# Mutating a minibinder against an SprA-related family protein

The target is an SprA-related family protein from Spirochaetales.

Target sequence: MGISIGSVGRVEPLEALERVRRVEYRLQDGQKNSEIHSFSEHLHASVAPSDELIAANVEVKAHERAHMAALGAYAAGPINYNYITLPDGSKYAVGGSIKVDLTPVPGDPEATIRKARAIINAAGAVSSPSPADMRVAAQAYQMEMQAQRELEASREKDEGEADGSARSLKGGVLV

Starting binder sequence: ERRILYYLLRYLERLIAQINYILDNANNDDNDGEYEYYYVSPKVRSILRPQLKALEAAMEILRKMLRSQ

Predicted starting complex, target first:
Amino acid sequence: MGISIGSVGRVEPLEALERVRRVEYRLQDGQKNSEIHSFSEHLHASVAPSDELIAANVEVKAHERAHMAALGAYAAGPINYNYITLPDGSKYAVGGSIKVDLTPVPGDPEATIRKARAIINAAGAVSSPSPADMRVAAQAYQMEMQAQRELEASREKDEGEADGSARSLKGGVLV
Amino acid sequence: ERRILYYLLRYLERLIAQINYILDNANNDDNDGEYEYYYVSPKVRSILRPQLKALEAAMEILRKMLRSQ
């Protein structure tokens, strides 16, 4: 038995307002009608569509789509939008997110470096990166640096065989 | 009638909570092993704050209507 009560009793605010207006009309009480009218005006002003909300919807979608396009094959999931739903049922995205997979590629530091750089580049693929975007880029940078150290250690092991001889400093012989 | 007003009050409380969540989440730093690109439009903040104040005013009017009965 799961919890499914969160949506119980949901009524569109416009429908609820119309019910209140029908009560106002029936009562014909000047003071009460004035209060209901004032309530209605505040509610409509607070939840009416605006050019700014419409513009924000476009901006949010463009922002997240730019991240997604730059991620390309490294995308780890979809864009998740945070919507505001107006009383008429219309939805406007006011925020968005994209989960980022910051797991190194096991045993392959070169692939890890490529992945990390793609994530860093995607974080900057927007005109105004958010603080969260910058934190993702910083973590990807740490992942890149660790992978570069692993790659360098692998190359030093090969040189370590040659470096175990002081001959290479004396004779100029490559080892 | 009173039940409708009470229902509207509960609805407004939930809507105000949703708006506060959006406004707060825009500044939240979640590093609990989960990283994401995350964005909330700065214009939406400037829109939502006045709307939040208007909703709070409407809620006070509604509470007054419920008390006067």
């Amino acid at each position: 038995m799961g919890i499914s009560i969160g949506s119980v009793g949901r009524v569109e605010p416009l429908e609820a307002l119309e019910r209140v207006r029908r009560v106002e009309y029936r009562l014909q009480d000047g003071q009460k009608n004035s209060e209901i009218h004032s309530f209605s005006e505040h509610l409509h002003a607070s939840v009416a569509p605006s050019d700014e909300l419409i513009a924000a919807n476009v901006e949010v979608k463009a922002h997240e789509r730019a991240h997604m396009a730059a991620l390309g094959a490294y995308a780890a999931g979809p864009i998740n939008y945070n919507y505001i739903t107006l009383p008429d049922g219309s939805k406007y995205a006011v925020g968005g997110s994209i989960k980022v997979d910051l797991t190194p590629v096991p045993g392959d530091p070169e692939a890890t470096i490529r992945k990390a750089r793609a994530i860093i580049n995607a974080a900057g693929a927007v005109s105004s990166p958010s603080p969260a975007d910058m934190r993702v880029a910083a973590q990807a940078y740490q992942m890149e640096m660790q992978a570069q150290r692993e790659l360098e250690a692998s190359r030093e092991k090969d040189e370590g065989e040659a470096d175990g001889s002081a001959r290479s400093l004396k004779g100029g012989v490559l080892v | 009638e009173r039940r409708i007003l009470y229902y509207l009050l509960r609805y407004l409380e939930r809507l105000i909570a949703q708006i506060n969540y959006i406004l707060d989440n825009a500044n939240n730093d979640d590093n609990d092993g989960e990283y994401e690109y995350y964005y909330v439009s700065p214009k939406v903040r400037s829109i939502l704050r006045p709307q939040l104040k208007a909703l709070e005013a409407a809620m006070e009017i509604l509470r007054k209507m419920l008390r006067s009965q």

All structures and binding outcomes here are computed predictions, not measurements.

## Round 1: Q51Y

Gln51, in the binder's second helix, rests against target Ser46 and hydrogen-bonds to its backbone. The prediction flags Q51Y as possibly neutral for affinity, so the starting design remains the current lead. Tyrosine makes the same two interactions, and its ring appears to add nothing.

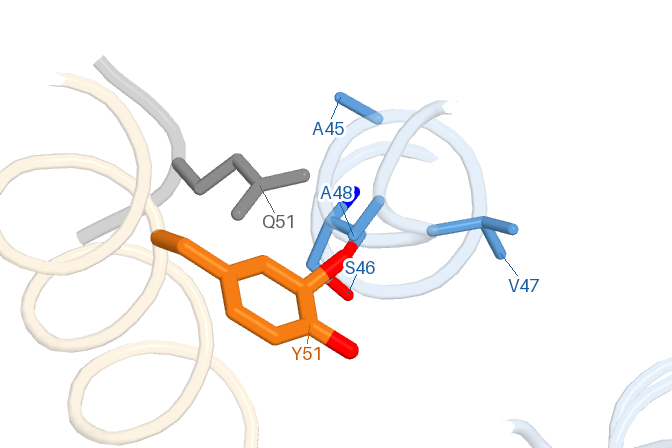
Q51Y near target Ser46 and Val47, with the old side chain gray, the new one orange and target residues blue. Each close-up shows one of several predicted models, with close polar atoms joined by dashes; the text counts only contacts that most of the models share.

## Round 2: Y37E/K64E

Tyr37, on the binder's strand, nestles among target His67, Leu71, Ile98, Val100, Ala122, Ala123, Asp133 and Val136, and hydrogen-bonds to the backbone of target Ile119. Binder Lys64, in the second helix, only grazes target Glu35.

The double mutation is predicted to compromise affinity and is dropped. The variant cannot be placed reliably on the target. A carboxylate replacing a ring in a largely hydrophobic pocket is the likely cause, though K64E may contribute.

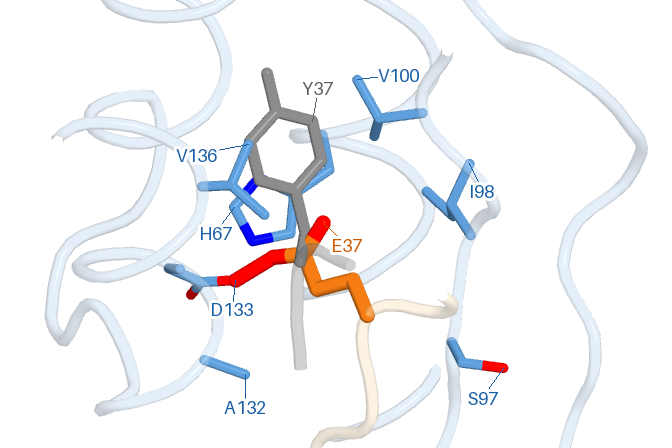
Y37E among target His67, Ile98, Val100 and Val136.

## Round 3: Y11F/E36F

Tyr11, in the binder's first helix, touches target Pro13, while strand residue Glu36 lies against target Ser97. The modelled outcome is a complex of about the same stability, and neither mutation is kept. Binder Phe36 extends to target Ile98 and Lys99, but Phe11 has no consistent partner. The effects may cancel, or both may be small.

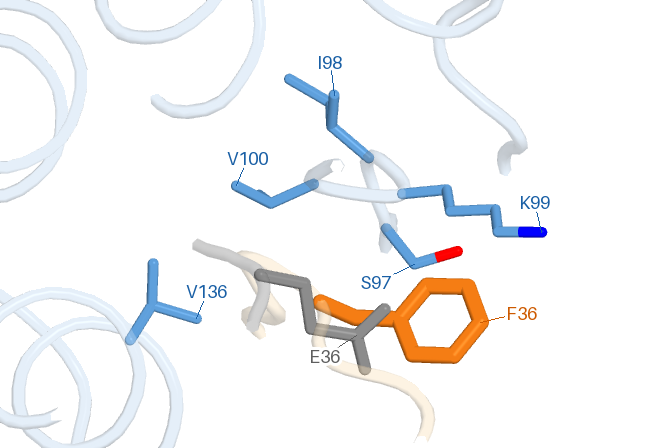
E36F beside target Ser97, Ile98 and Lys99.

## Round 4: D29A/V44T/L62V

Binder loop residue Asp29 forms a salt bridge with target Arg135. In the second helix, Val44 contacts target Ala56 and Val94, and Leu62 meets target Phe39.

By the model's reckoning, the variant binds about as well as the current lead, which stands. The salt bridge goes, Thr44 trades packing for a hydrogen bond to the backbone of target Val94, and Val62 still reaches target Phe39. The bridge seems dispensable, as ion pairs on loops often are.

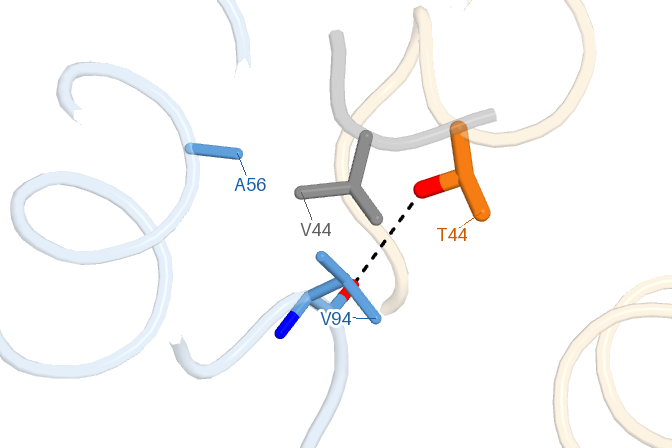
V44T beside target Ala56 and Val94.

## Round 5: L5I/Y39D

Binder Leu5, in the first helix, touches target Val20. Strand residue Tyr39 lies against target Glu59, Val60 and His63, hydrogen-bonds to that glutamate, and pairs its backbone with target Gly96.

In prediction, the variant looks like a worse binder than the current lead and is discarded. No dependable bound arrangement emerges. Because L5I is conservative, repulsion between the new aspartate and target Glu59 is the more plausible explanation.

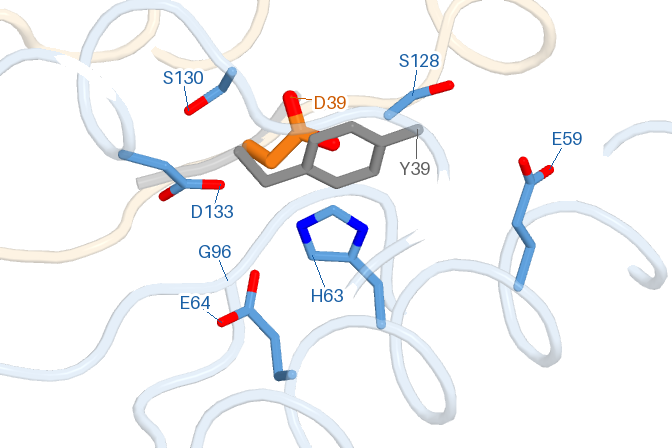
Y39D near target Glu59, His63 and Glu64.

## Round 6: E36I

Glu36, on the binder's strand, contacts target Ser97. The prediction marks E36I as possibly making no difference to affinity, and it is not adopted. Isoleucine leans on target Ile98 and Lys99 instead. As with phenylalanine, a hydrophobic side chain here finds neighbours without evident benefit.

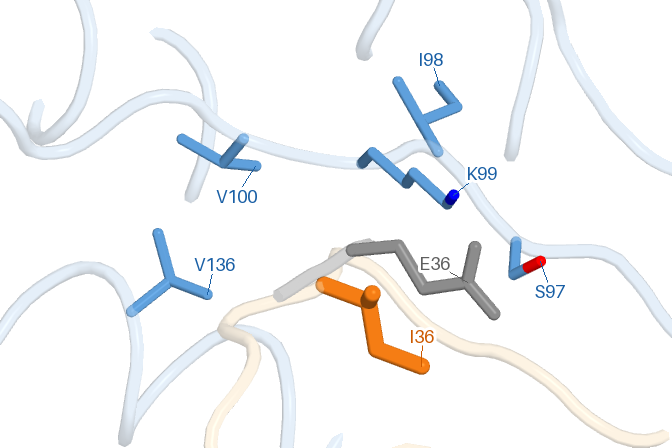
E36I alongside target Ser97, Ile98 and Lys99.

## Round 7: Y7F/L15D/N28E

In the binder's first helix, Tyr7 touches target Gly9 and Val11 and hydrogen-bonds to their backbones, while Leu15 has no regular contact. Loop residue Asn28 brushes target Arg135.

The mutations are expected to spare affinity, and the current lead stays. Phe7 loses the tyrosine's hydrogen bonds and only skims target Arg19, and neither new acid engages the target. Those hydrogen bonds therefore appear to contribute little.

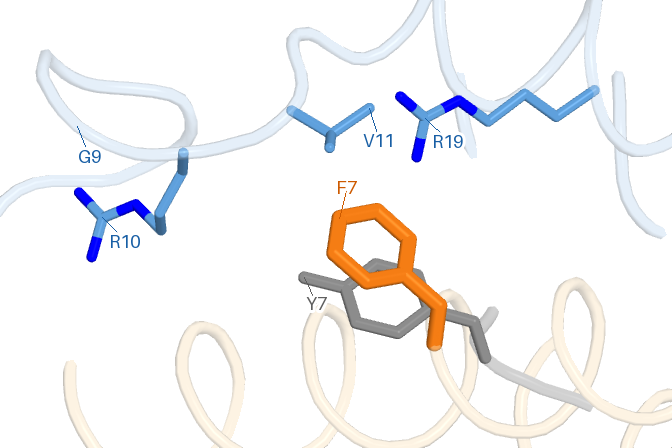
Y7F near target Gly9, Val11 and Arg19.

## Round 8: Y39M/I61V

Binder Tyr39 covers target Glu59, Val60 and His63, and Ile61, in the second helix, meets target Glu35, Ser38 and Phe39. The computed outcome leaves the complex about as stable as before, so neither mutation is retained.

Met39 keeps the packing and backbone pairing without the hydrogen bond to target Glu59, while Val61 loses target Ser38. Binder position 39 apparently needs neither a ring nor a hydroxyl.

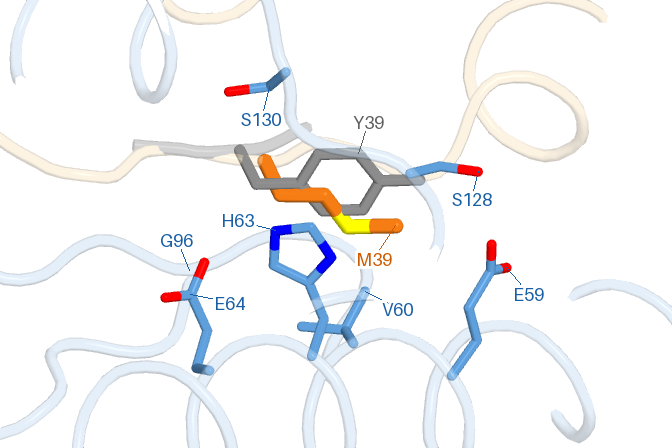
Y39M with target Glu59, Val60, His63 and Gly96.

## Round 9: L62F

Binder Leu62 sits against target Phe39. The model rates L62F as about as good a binder as the current lead, which is unchanged. The new ring has the same single partner, as valine did, suggesting that this position accepts hydrophobic residues of varied size.

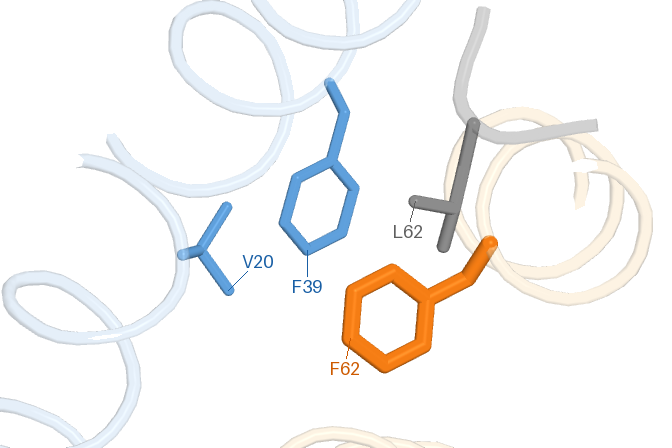
L62F near target Val20 and Phe39.

## Round 10: Y7R/Y35I/V44T

Binder Tyr35, just before the strand, contacts target Leu102, Val136 and Gln139, hydrogen-bonding to the last. Binder Tyr7 engages target Gly9 and Val11, and Val44 touches target Ala56 and Val94.

The modelled variant looks neither better nor worse than the current lead and is set aside. Arg7 finds no lasting partner, and Thr44 hydrogen-bonds to target Val94. Ile35 retains only target Leu102 and a backbone bond to target Val100, which may matter more than the ring's wider reach.

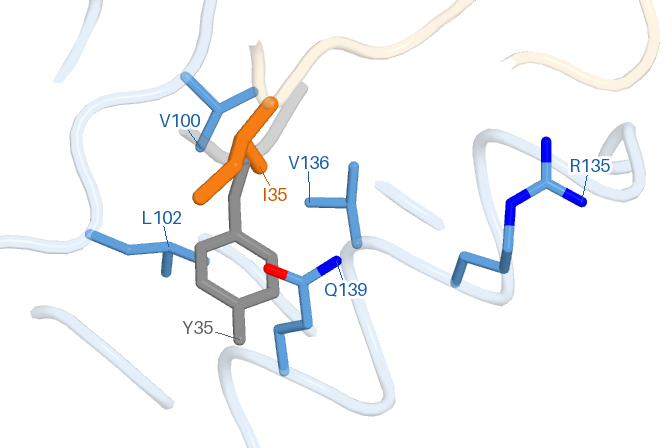
Y35I among target Val100, Leu102, Val136 and Gln139.

## Round 11: P42Y/A58I

Binder Pro42, in the loop after the strand, scarcely reaches target Glu59, and Ala58, in the second helix, touches target Phe39. The prediction flags the pair as possibly neutral for affinity, and it is not kept.

Tyr42 makes no consistent contact. Ile58 adds target His42 and Leu43, but binder Gln51 and Ala54 lose their packing against target Ser46, perhaps offsetting the gain.

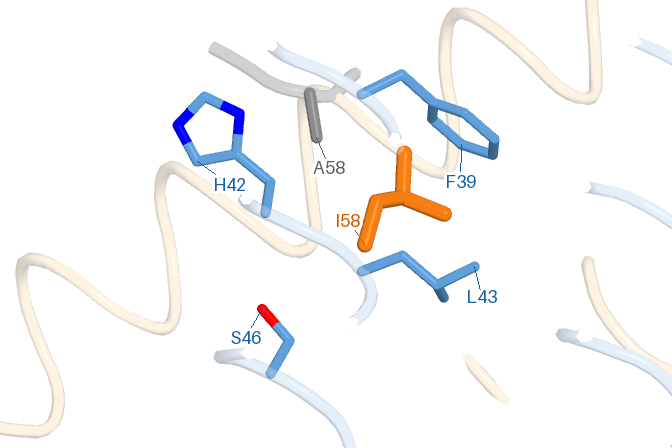
A58I facing target Phe39, His42 and Leu43.

## Round 12: N28G/A58M

Binder Asn28 grazes target Arg135, and Ala58 contacts only target Phe39. Together the mutations are predicted to boost affinity greatly, and the variant becomes the current lead.

Met58 spans target Val20, Phe39, His42 and Leu43. The binder's first helix also changes partners, bringing Ile4 and Leu5 onto target Ile36. Flexible methionine may fit this hydrophobic patch better than branched isoleucine did. Gly28 gains no contact but could relax its loop, so the credit cannot be divided.

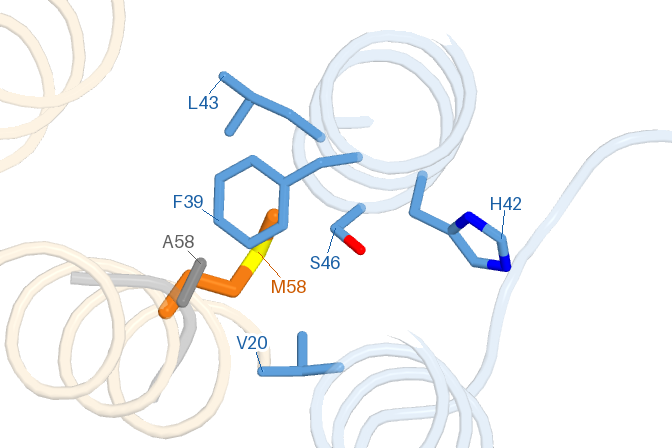
A58M with target Val20, Phe39, His42 and Leu43, the earlier binder laid onto the variant's pose.

## Round 13: V40M

Val40, at the end of the binder's strand, is only just in touch with target Val94 and Gly95. The predicted outcome is a more stable complex, and V40M joins the current lead.

Methionine lies against both residues, probably because its length closes a gap. The binder also shifts: its Tyr11 hydrogen-bonds to the backbones of target Leu86 and Pro87, and its Leu15 meets target Thr85. Some of the benefit may therefore be indirect.

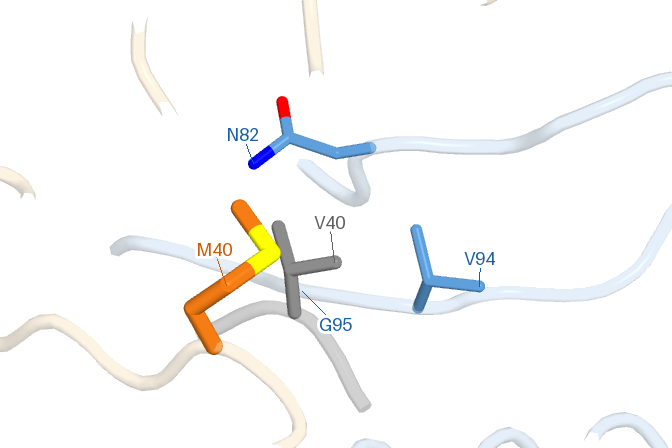
V40M beside target Asn82, Val94 and Gly95.

## Round 14: L8D

Leu8, in the binder's first helix, now rests on target Leu17 and Val20. By the model's estimate, L8D binds about as well as the current lead, which keeps leucine. Aspartate hydrogen-bonds to target Ser40 and His44 and touches target Leu43. These new partners may compensate for the lost hydrophobic packing.

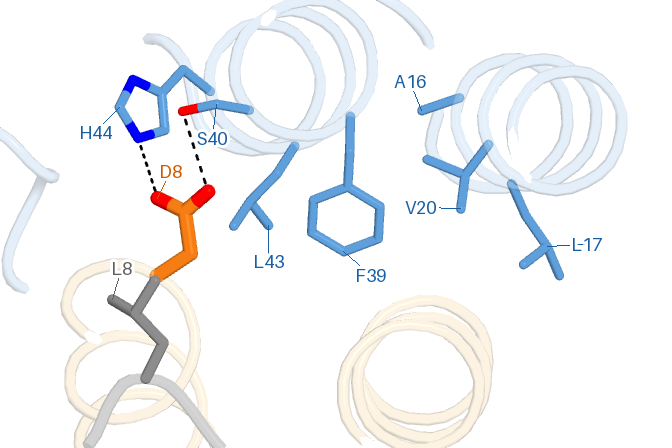
L8D amid target Leu17, Val20, Ser40 and His44.

## Round 15: Y39A/L55F

Binder Tyr39 now contacts target Val60 and His63, with its backbone bonded to target Glu64 and Gly96. Leu55, in the binder's second helix, lightly brushes target Pro87.

In prediction, the variant looks like a far worse binder than the current lead and is rejected. Ala39 loses target Val60 but preserves both backbone bonds, while Phe55 presses against target Leu43, Ser46 and Val47. The bulky ring may disturb how the helix sits, though the contacts alone do not explain so large a loss.

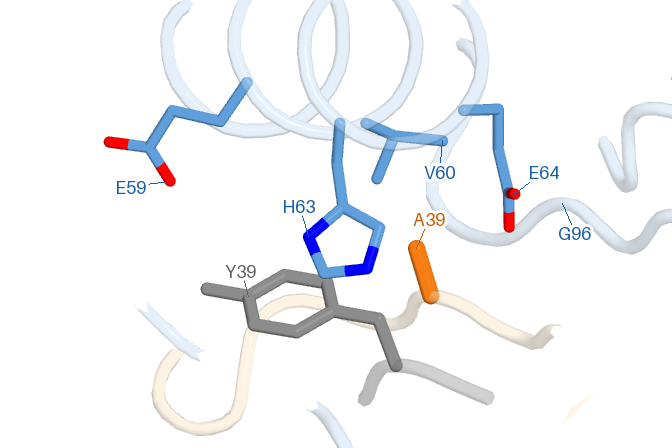
Y39A near target Val60, His63, Glu64 and Gly96.

## Round 16: Y39A/L62I/Q69L

Binder Tyr39 again starts against target Val60 and His63. Binder Leu62 touches target Phe39, and the terminal Gln69 has no settled partner. The prediction flags a possible affinity gain, and all three mutations enter the current lead.

Ala39 keeps its backbone bonds and its contact with target His63, Ile62 stays on target Phe39, and Leu69 remains unengaged. Binder Tyr35 and Gln51 gain packing on target Arg135 and Ser46, respectively, but no contact clearly explains the improvement. Since Y39A is accommodated here, L55F is the likelier cause of the previous round's loss.

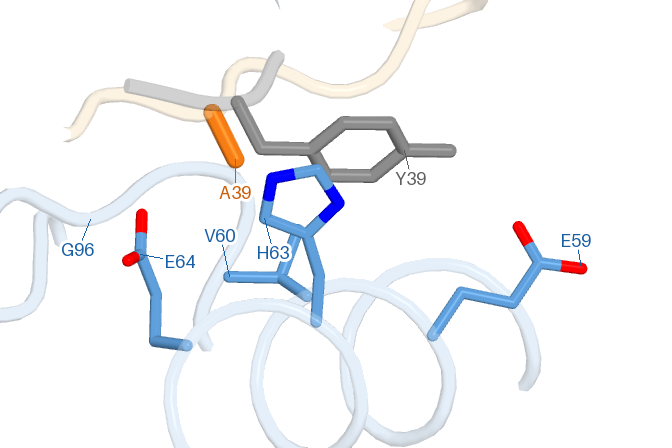
Y39A with target Val60, His63, Glu64 and Gly96.

## The final design

The best design overall carries N28G/Y39A/V40M/A58M/L62I/Q69L and is predicted to bind far better than the starting one.

Final binder sequence: ERRILYYLLRYLERLIAQINYILDNANGDDNDGEYEYYAMSPKVRSILRPQLKALEAMMEIIRKMLRSL

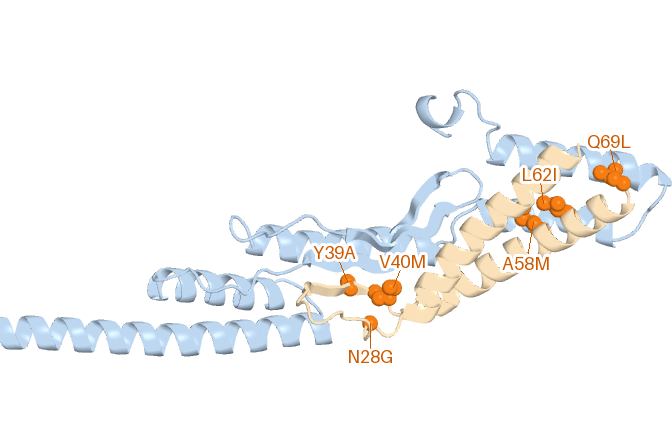
The whole final complex, with the target pale blue, the binder pale orange and side chains that differ from the start as orange spheres.

## What this target wants from a binder

The predictions favor an extended binder segment whose backbone, at positions 35, 37, 39 and 41, pairs with target Val100, Ile98, Gly96 and Val94. Along it, Tyr37 fills a largely hydrophobic pocket, and position 40 prefers methionine to valine, the only gain traced to a single mutation. Position 39 accepts uncharged residues as different as tyrosine, methionine and alanine.

They also favor hydrophobic cover of target Phe39, His42 and Leu43 by the binder's second helix. Methionine at 58, introduced with glycine at 28, accompanies the largest predicted gain, while positions 61 and 62 tolerate the nonpolar alternatives tried. Extra hydrophobic contact at binder position 36 brings no predicted benefit, and the first helix is forgiving at positions 7 and 8.

The predictions argue against acidic residues at binder positions 37 and 39 and against phenylalanine at 55, although each was tried only alongside another mutation.